# A minibinder against a cupin domain

The site on this cupin domain-containing protein from Paracoccaceae posed a mixed chemical problem. Its loops and short helices offered small hydrophobic patches and exposed backbone, while its strands set aromatic rings among charged side chains. A binder had to cover the nonpolar surface while finding partners for the polar groups it buried.

Target sequence: MTRRDGTPLEPSDASVPTVEDPVPDVPGAVIDAAAAPHLSGGSYPPPHDAVTTRRSWIRLGAAAGLTRLGVNLVTIAPGGFSSLRHWHTGVDEFLIMRAGELTLVEDEAETPMRPGDCAAFPAGNGIGHHLRNDTDAPAVFLVMSDTNERDTCHYPDVDLVAHVDGARRWYRLRDGTVIKEF

The starting binder had 71 residues, forming two helices and a C-terminal tail: MSEDADEEMDREYLEGLFRFIAVQLEKIIELSEREGLSEEVKRRLIALHARRVKVALDEFARGEHRSPDRI

Modelled complex:
């Protein structure tokens, strides 16, 4: 793939070096996402457990040995949701669309998200968010978050709150009743 | 109820985890036997793959593989 004068194609094309271009014989930083552990579904307590039945993901950060940064490659099948609509007190989230189309749902807004589009959700901003697949094709996004020993996740649409405190993780009702602990 | 869902997620994760661990161990074996690399480079790359195994095992042991619902 070269120009007529033999020059590699423009930078906006395939001229960007690959991992295999003149690098050490044994590149250590590359992960094989296909070999990383895959998950589907979710762990929300009833009656919320059905919301994630069309979600699957790959825990890339853990597969790469990262302990301070969560990185997940998430696939949402048609009609599916990324999660309950939520916001975190202690966790920043950043996502980029990789394939397909999703609708970003926030308090008062729905925004189409297409490959290359990004969204970020600073800790504590109080605006519940999730992604919904309104199309007939799967959609994929990469999401990154910091790790935090303390976090509360609020779910504006349902009577549910999630907590992380060190190794302890639990769901409770808004009245404080613990309904699931990990 | 939710305990049954956790068991199914655990089963699904373990299937992938064993394959993932096998891949990392094969890399470690290959690196330990590879000629043409300095011992320093071998040691660093072996440690990288070992760390990937440890992080994945710790994630399972702590139930963190179930926590992506916070996302």
């Amino acid at each position: 793939m070269t120009r007529r004068d033999g020059t590699p194609l423009e930078p906006s094309d395939a001229s960007v070096p690959t991992v295999e271009d003149p690098v050490p014989d044994v590149p250590g930083a590359v992960i094989d996402a296909a070999a990383a552990p895959h998950l589907s579904g979710g762990s929300y307590p009833p009656p919320h457990d059905a919301v994630t039945t069309r979600r699957s993901w790959i825990r890339l950060g853990a597969a790469a040995g990262l302990t301070r940064l969560g990185v997940n490659l998430v696939t949402i099948a048609p009609g599916g949701f990324s999660s309950l609509r939520h916001w975190h007190t202690g966790v920043d989230e950043f996502l980029i669309m990789r394939a397909g189309e999703l609708t970003l749902v926030e308090d008062e807004a729905e925004t189409p998200m297409r490959p290359g589009d990004c969204a970020a959700f600073p800790a504590g901003n109080g605006i519940g968010h999730h992604l919904r697949n309104d199309t007939d094709a799967p959609a994929v996004f990469l999401v990154m978050s910091d790790t935090n020993e303390r976090d509360t996740c609020h779910y504006p649409d349902v009577d549910l709150v999630a907590h992380v405190d060190g190794a302890r993780r639990w769901y409770r009702l808004r009245d404080g009743t613990v309904i699931k602990e990990f | 109820m939710s305990e049954d869902a956790d068991e199914e997620m655990d089963r699904e994760y373990l299937e992938g985890l064993f394959r993932f661990i096998a891949v990392q161990l094969e890399k470690i074996i290959e690196l330990s036997e590879r000629e043409g690399l300095s011992e320093e480079v071998k040691r660093r790359l072996i440690a990288l793959h070992a760390r990937r195994v440890k992080v994945a095992l710790d994630e399972f042991a702590r139930g963190e593989h179930r926590s992506p619902d916070r996302i």

All structures and binding effects described here were computed, and none was measured. Each trial made substitutions in the best binder so far, called the parent, and was compared with it.

## The first helix and its neighbors

Trial 1 changed tyrosine 13 to asparagine, phenylalanine 20 to glycine and glutamate 59 to asparagine. The two rings had covered target Pro37 and nearby residues, while Glu59 had formed a salt bridge with target Arg59. The variant was predicted to bind worse and was dropped. It had no reliable pose, plausibly because hydrophobic cover and a charge pair were removed together.

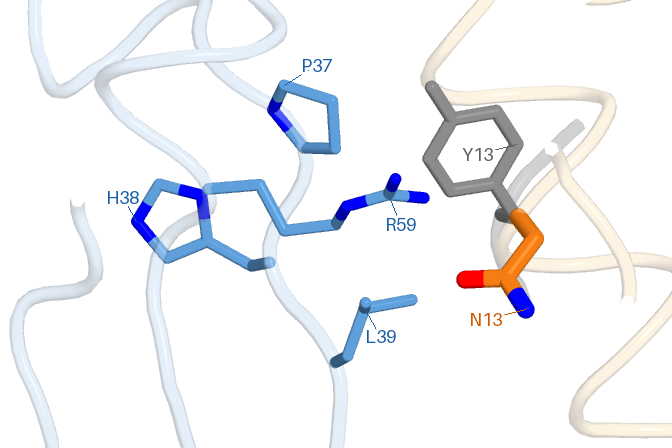
Tyrosine 13 to asparagine near target Pro37, Leu39 and Arg59, with the old side chain gray, the new one orange and target residues blue. Each close-up shows one of several predicted models, with close polar atoms joined by dashes; the discussion ignores those that don't recur across predictions.

Trial 2 changed methionine 9 to leucine, glutamate 12 to glutamine and arginine 34 to methionine. Met9 had rested on target Leu39 and Gly42, Glu12 had hydrogen-bonded to target Ser40, and Arg34 had grazed target Asp25. This design outperformed in silico and became the parent. Leu9 kept the same partners, Gln12 retained the bond to the Ser40 backbone, and Met34 reached target Pro24. Their separate contributions were unresolved.

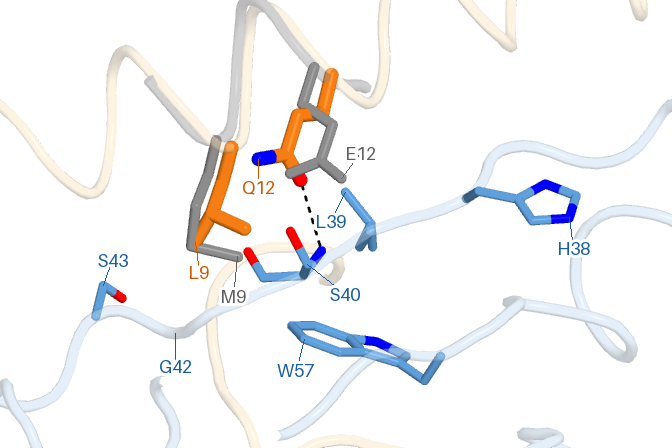
Methionine 9 to leucine and glutamate 12 to glutamine beside target Leu39, Ser40 and Gly42.

Trial 3 returned glutamine 12 to glutamate, at the contact with target Leu39 and the Ser40 backbone. The reversal was predicted to weaken binding greatly, so Gln12 stayed. No dependable pose emerged. An amide can donate a hydrogen bond and costs less to bury than a carboxylate, which may explain the preference, although the starting design had accommodated glutamate.

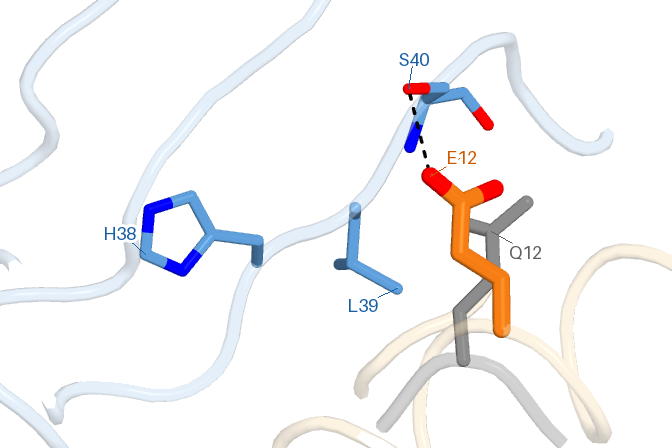
Glutamine 12 to glutamate beside target His38, Leu39 and Ser40.

## The second helix and the tail

Trial 4 changed glutamate 26 to alanine, glutamate 59 to aspartate and glycine 63 to arginine. Glu26 had lacked a steady contact, Glu59 had paired with target Arg59, and Gly63 had brushed target Arg169. The combination was predicted to improve binding and was carried forward. The shorter Asp59 preserved the salt bridge and also touched target Ala62, while Arg63 lay against target Phe182. Arginine suits aromatic surfaces, but either new contact could have helped.

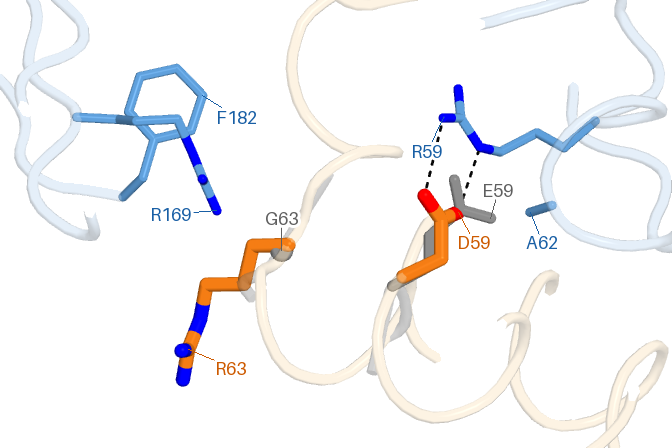
Glutamate 59 to aspartate and glycine 63 to arginine, with target Arg59, Ala62, Arg169 and Phe182.

Trial 5 changed serine 67 to glycine, proline 68 to histidine and aspartate 69 to glutamate. Ser67 had touched target Phe182, Pro68 had met target Tyr44 and Thr52, and Asp69 had hydrogen-bonded to target Tyr44, His86 and Tyr155. The variant underperformed in silico and was set aside. His68 moved to target His88 and Glu69 to target Arg55. These new contacts apparently did not repay the loss of the aspartate's network.

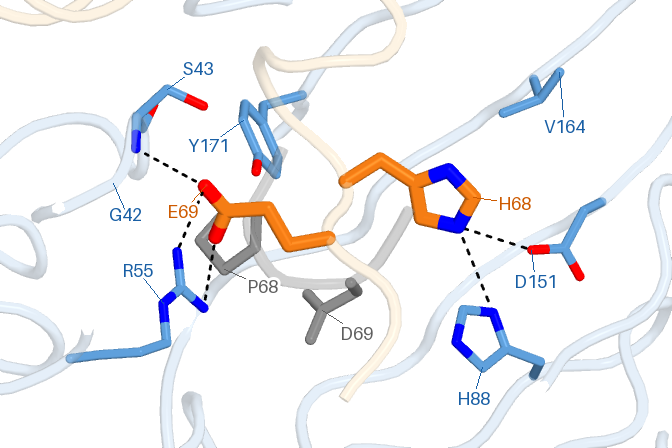
Aspartate 69 to glutamate and proline 68 to histidine among target Ser43, Arg55, His88 and Asp151.

Trial 6 changed tyrosine 13 to phenylalanine, methionine 34 to phenylalanine and arginine 70 to tyrosine. Tyr13 had touched target Pro37, Leu39 and Arg59, and Met34 had no lasting partner in this parent. Arg70 had rested on target Val164, near the like charge of target Arg169. Predicted binding was worse, and the parent stood. Phe34 met target Pro24 and Tyr70 hydrogen-bonded to Arg59, but Phe13 no longer reached Arg59. Relieving a possible repulsion was not enough in this combination.

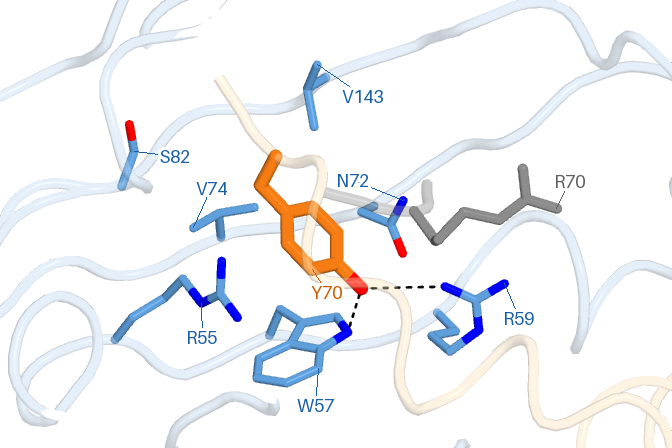
Arginine 70 to tyrosine near target Arg59 and Asn72, with the old binder laid onto the new pose.

## Hydrophobic contacts along the binder

Trial 7 changed phenylalanine 20 to valine, where the ring had lain on target Ala63. This was predicted to impair binding and was not kept. Val20 only skimmed Ala63 and target Ala35 to Pro37, suggesting that it was too short to cover the patch.

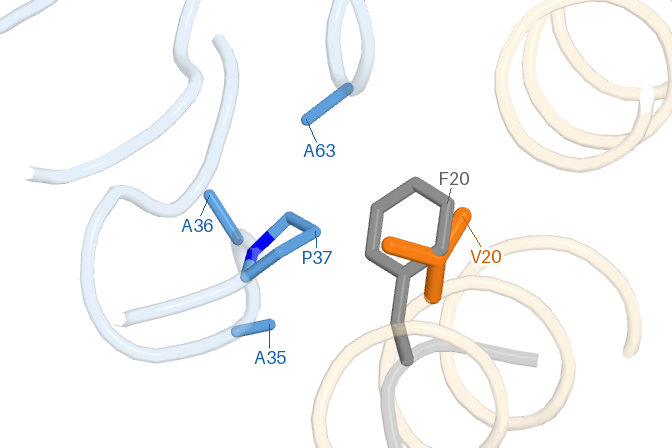
Phenylalanine 20 to valine facing target Ala35, Ala36, Pro37 and Ala63.

Trial 8 changed isoleucine 71 to methionine. This terminal residue had nestled against the target's strands, including Val71, Asn72 and Val143, with its backbone bonded to target Arg59. The variant was predicted to bind worse, so isoleucine remained. Met71 made only a glancing contact with Asn72. A compact, branched side chain probably fitted better than a flexible one of similar size.

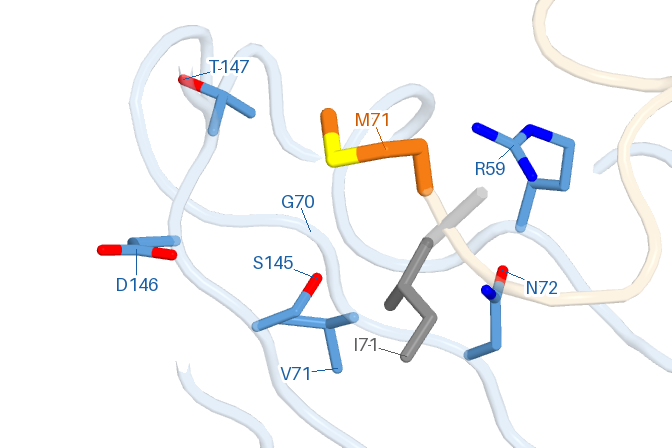
Isoleucine 71 to methionine near target Arg59, Val71, Asn72 and Ser145.

Trial 9 changed valine 55 to phenylalanine, arginine 62 to histidine and aspartate 69 to glutamate. Val55 had sat against target Ala62, Gly65 and Thr67, the Arg62 backbone had bonded to target Arg169, and Asp69 had held its polar network. The design underperformed badly in silico and was discarded. Without a credible pose, crowding at position 55 and excess length at 69 remained conjectures.

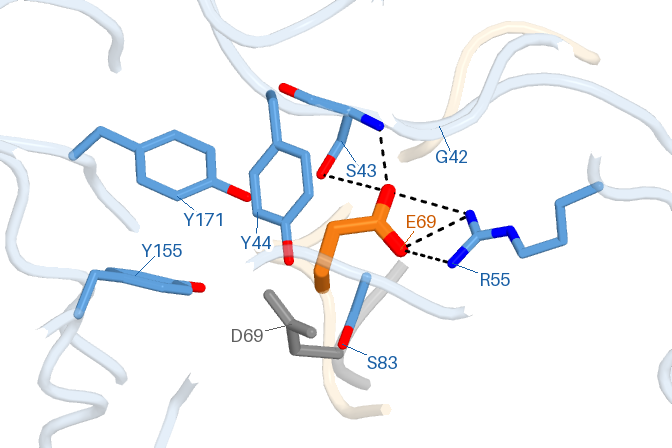
Aspartate 69 to glutamate, with target Tyr44, Arg55 and Tyr155.

Trial 10 changed leucine 9 to isoleucine, leucine 45 to tyrosine and arginine 63 to glycine. Leu9 had touched target Gly42, Leu45 had grazed target Gly28, and Arg63 had covered target Phe182. Binding was predicted to be much weaker, and the parent was retained. Ile9 and Tyr45 both widened their contacts, but Gly63 scarcely reached Phe182. That loss may have outweighed the added packing.

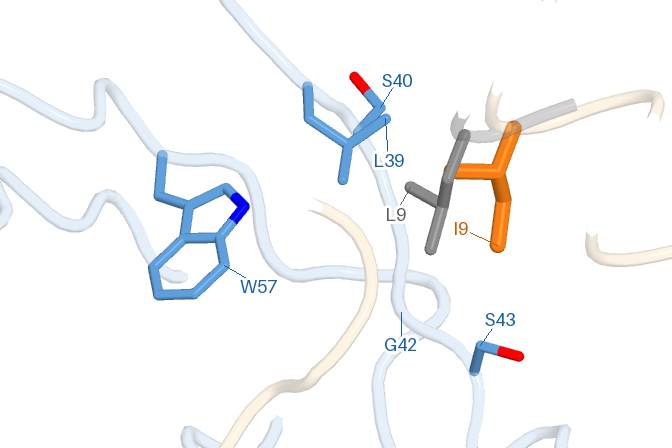
Leucine 9 to isoleucine beside target Leu39, Gly42 and Ser43.

Trial 11 changed serine 2 to alanine, leucine 9 to serine and valine 55 to asparagine. These had contacted target Pro46, Gly42 and the Ala62 patch, respectively. The set was predicted to impair binding severely and was rejected. No trustworthy pose was found, perhaps because two nonpolar contacts had become polar.

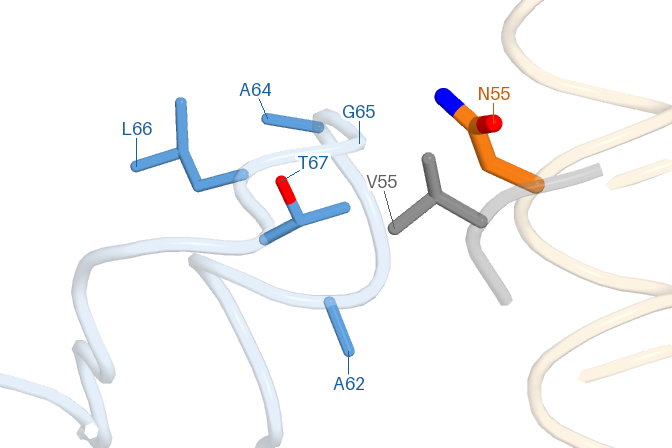
Valine 55 to asparagine near target Ala62, Gly65 and Thr67.

## Charged contacts and their surroundings

Trial 12 changed methionine 34 to arginine, leucine 48 to glycine and aspartate 59 to glutamine. Met34 had been free of steady contacts, Leu48 had covered target Gly28, and Asp59 had paired with target Arg59. The variant was predicted to bind far worse and went no further. Arg34 gained a salt bridge to target Asp25, but Gln59 lost the one to Arg59 and Gly48 gave up its packing. Either loss could have been responsible.

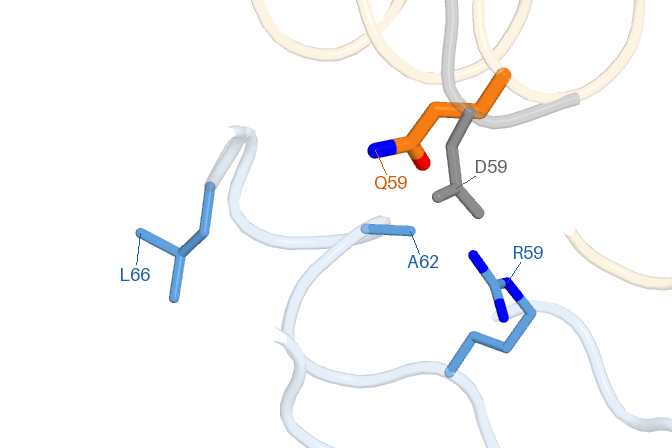
Aspartate 59 to glutamine beside target Arg59 and Ala62.

Trial 13 changed arginine 63 to tryptophan at the contact with target Phe182. It underperformed by a wide margin in silico, leaving Arg63 in place. Trp63 still touched Phe182, but the binder lost hydrogen bonds from Asp6 to target Ser43 and from Asp69 to target His86. The rigid ring may have disturbed how the binder sat.

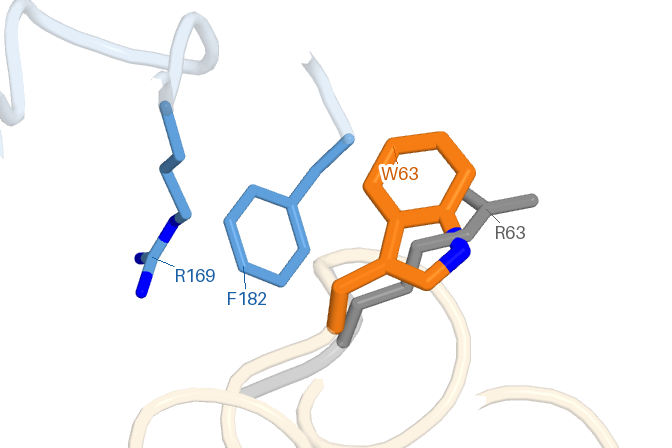
Arginine 63 to tryptophan, with target Arg169 and Phe182.

## The middle of the first helix and the tail

Trial 14 changed phenylalanine 18 to glycine, at a position with no steady target contact. The substitution was predicted to strengthen binding and gave the new parent. Gly18 was also out of contact, but binder Leu17 now met target Pro37, and binder Arg52 bonded to the target Ala29 backbone. Removing the ring may have let the helices settle differently, though the contacts did not establish a cause.

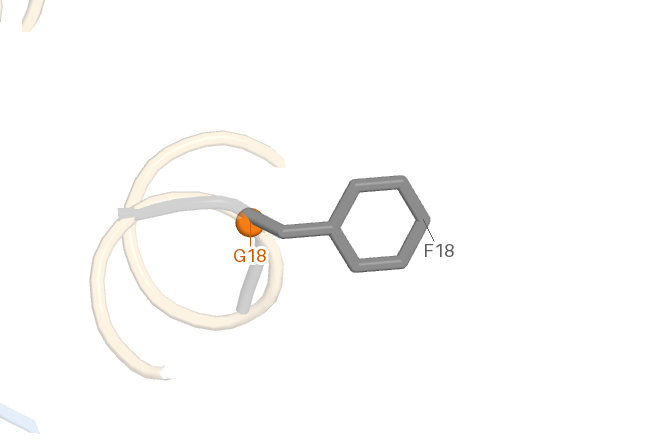
Phenylalanine 18 to glycine, with no target residue close enough to draw.

Trial 15 changed phenylalanine 20 to valine, alanine 22 to lysine and aspartate 58 to glutamate. Only Phe20 had steadily touched the target, at Pro37 and Ala63. The design was predicted to bind much worse and was dropped. The pose shifted, and both Val20 and binder Leu17 fell away from Pro37, again consistent with valine being too small.

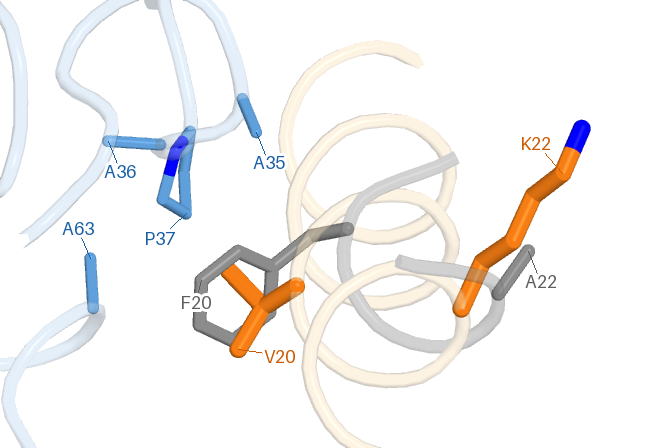
Phenylalanine 20 to valine and alanine 22 to lysine, with target Ala35, Ala36, Pro37 and Ala63.

Trial 16 changed phenylalanine 20 to leucine, proline 68 to histidine and aspartate 69 to leucine. Phe20 had spanned target Pro37 and Ala63, while Pro68 and Asp69 had gathered around target Tyr44. A large loss of binding was predicted, so the parent stayed. Leu20 missed Pro37, His68 still touched Tyr44, and Leu69 moved to target Trp57. Leucine's inability to make the aspartate's hydrogen bonds was one likely cost.

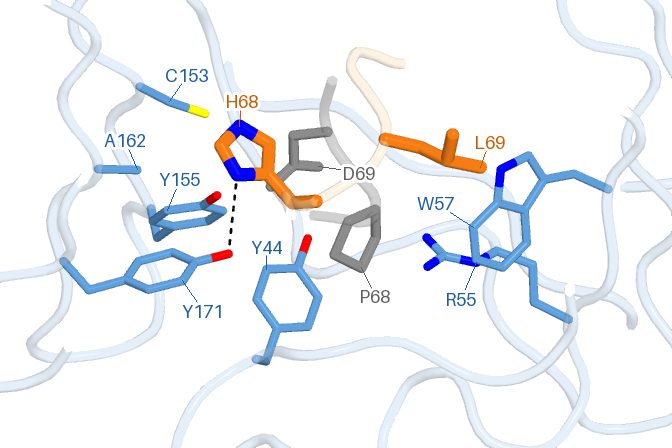
Aspartate 69 to leucine and proline 68 to histidine among target Tyr44, Trp57 and Tyr155.

Trial 17 changed alanine 22 to lysine, where alanine had no lasting contact with the target. The variant underperformed in silico and was not adopted. Lys22 found no partner either, while binder Leu17 left target Pro37 and binder Ser67 lost its bond to target Tyr171. The effect seemed indirect, and its origin was unclear.

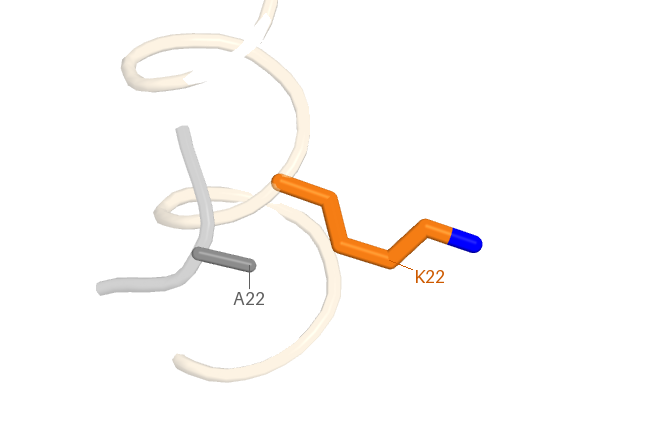
Alanine 22 to lysine, with no target residue near enough to show.

## The whole interface

The best design came from trial 14 and was predicted to bind far better than the start, with a confidently modelled interface. It carried Leu9, Gln12, Gly18, Ala26, Met34, Asp59 and Arg63.

Final sequence: MSEDADEELDRQYLEGLGRFIAVQLAKIIELSEMEGLSEEVKRRLIALHARRVKVALDDFARREHRSPDRI

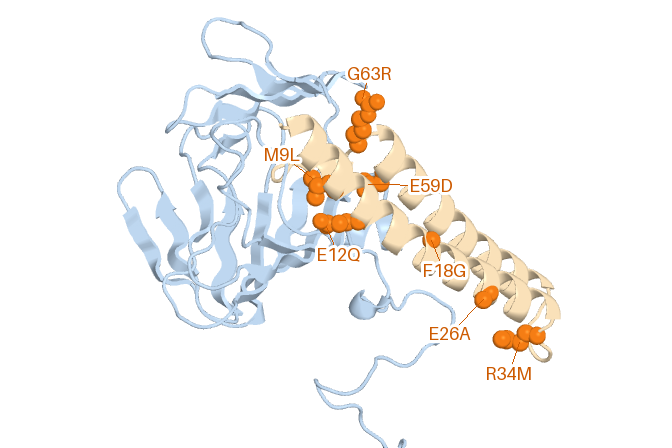
The final complex, with the target pale blue, the binder pale orange and side chains that differ from the start as orange spheres.

Along the binder's first helix, the predictions favored neutral Gln12 at the target's Ser40 backbone and an aromatic Phe20 over target Pro37 and Ala63, flanked by packing from Leu9, Tyr13 and Leu17. On the second helix, they favored nonpolar Leu48 and Val55 and an acid at 59 facing target Arg59, although these were tested only in combinations. In the tail, they favored Arg63 against target Phe182, a short acid at 69 among target Tyr44, His86 and Tyr155, and branched Ile71 against the strands.

The clearest things to avoid were glutamate at 12, valine at 20, tryptophan at 63 and methionine at 71. Positions off the interface also mattered, with the predictions preferring glycine to phenylalanine at 18 and alanine to lysine at 22.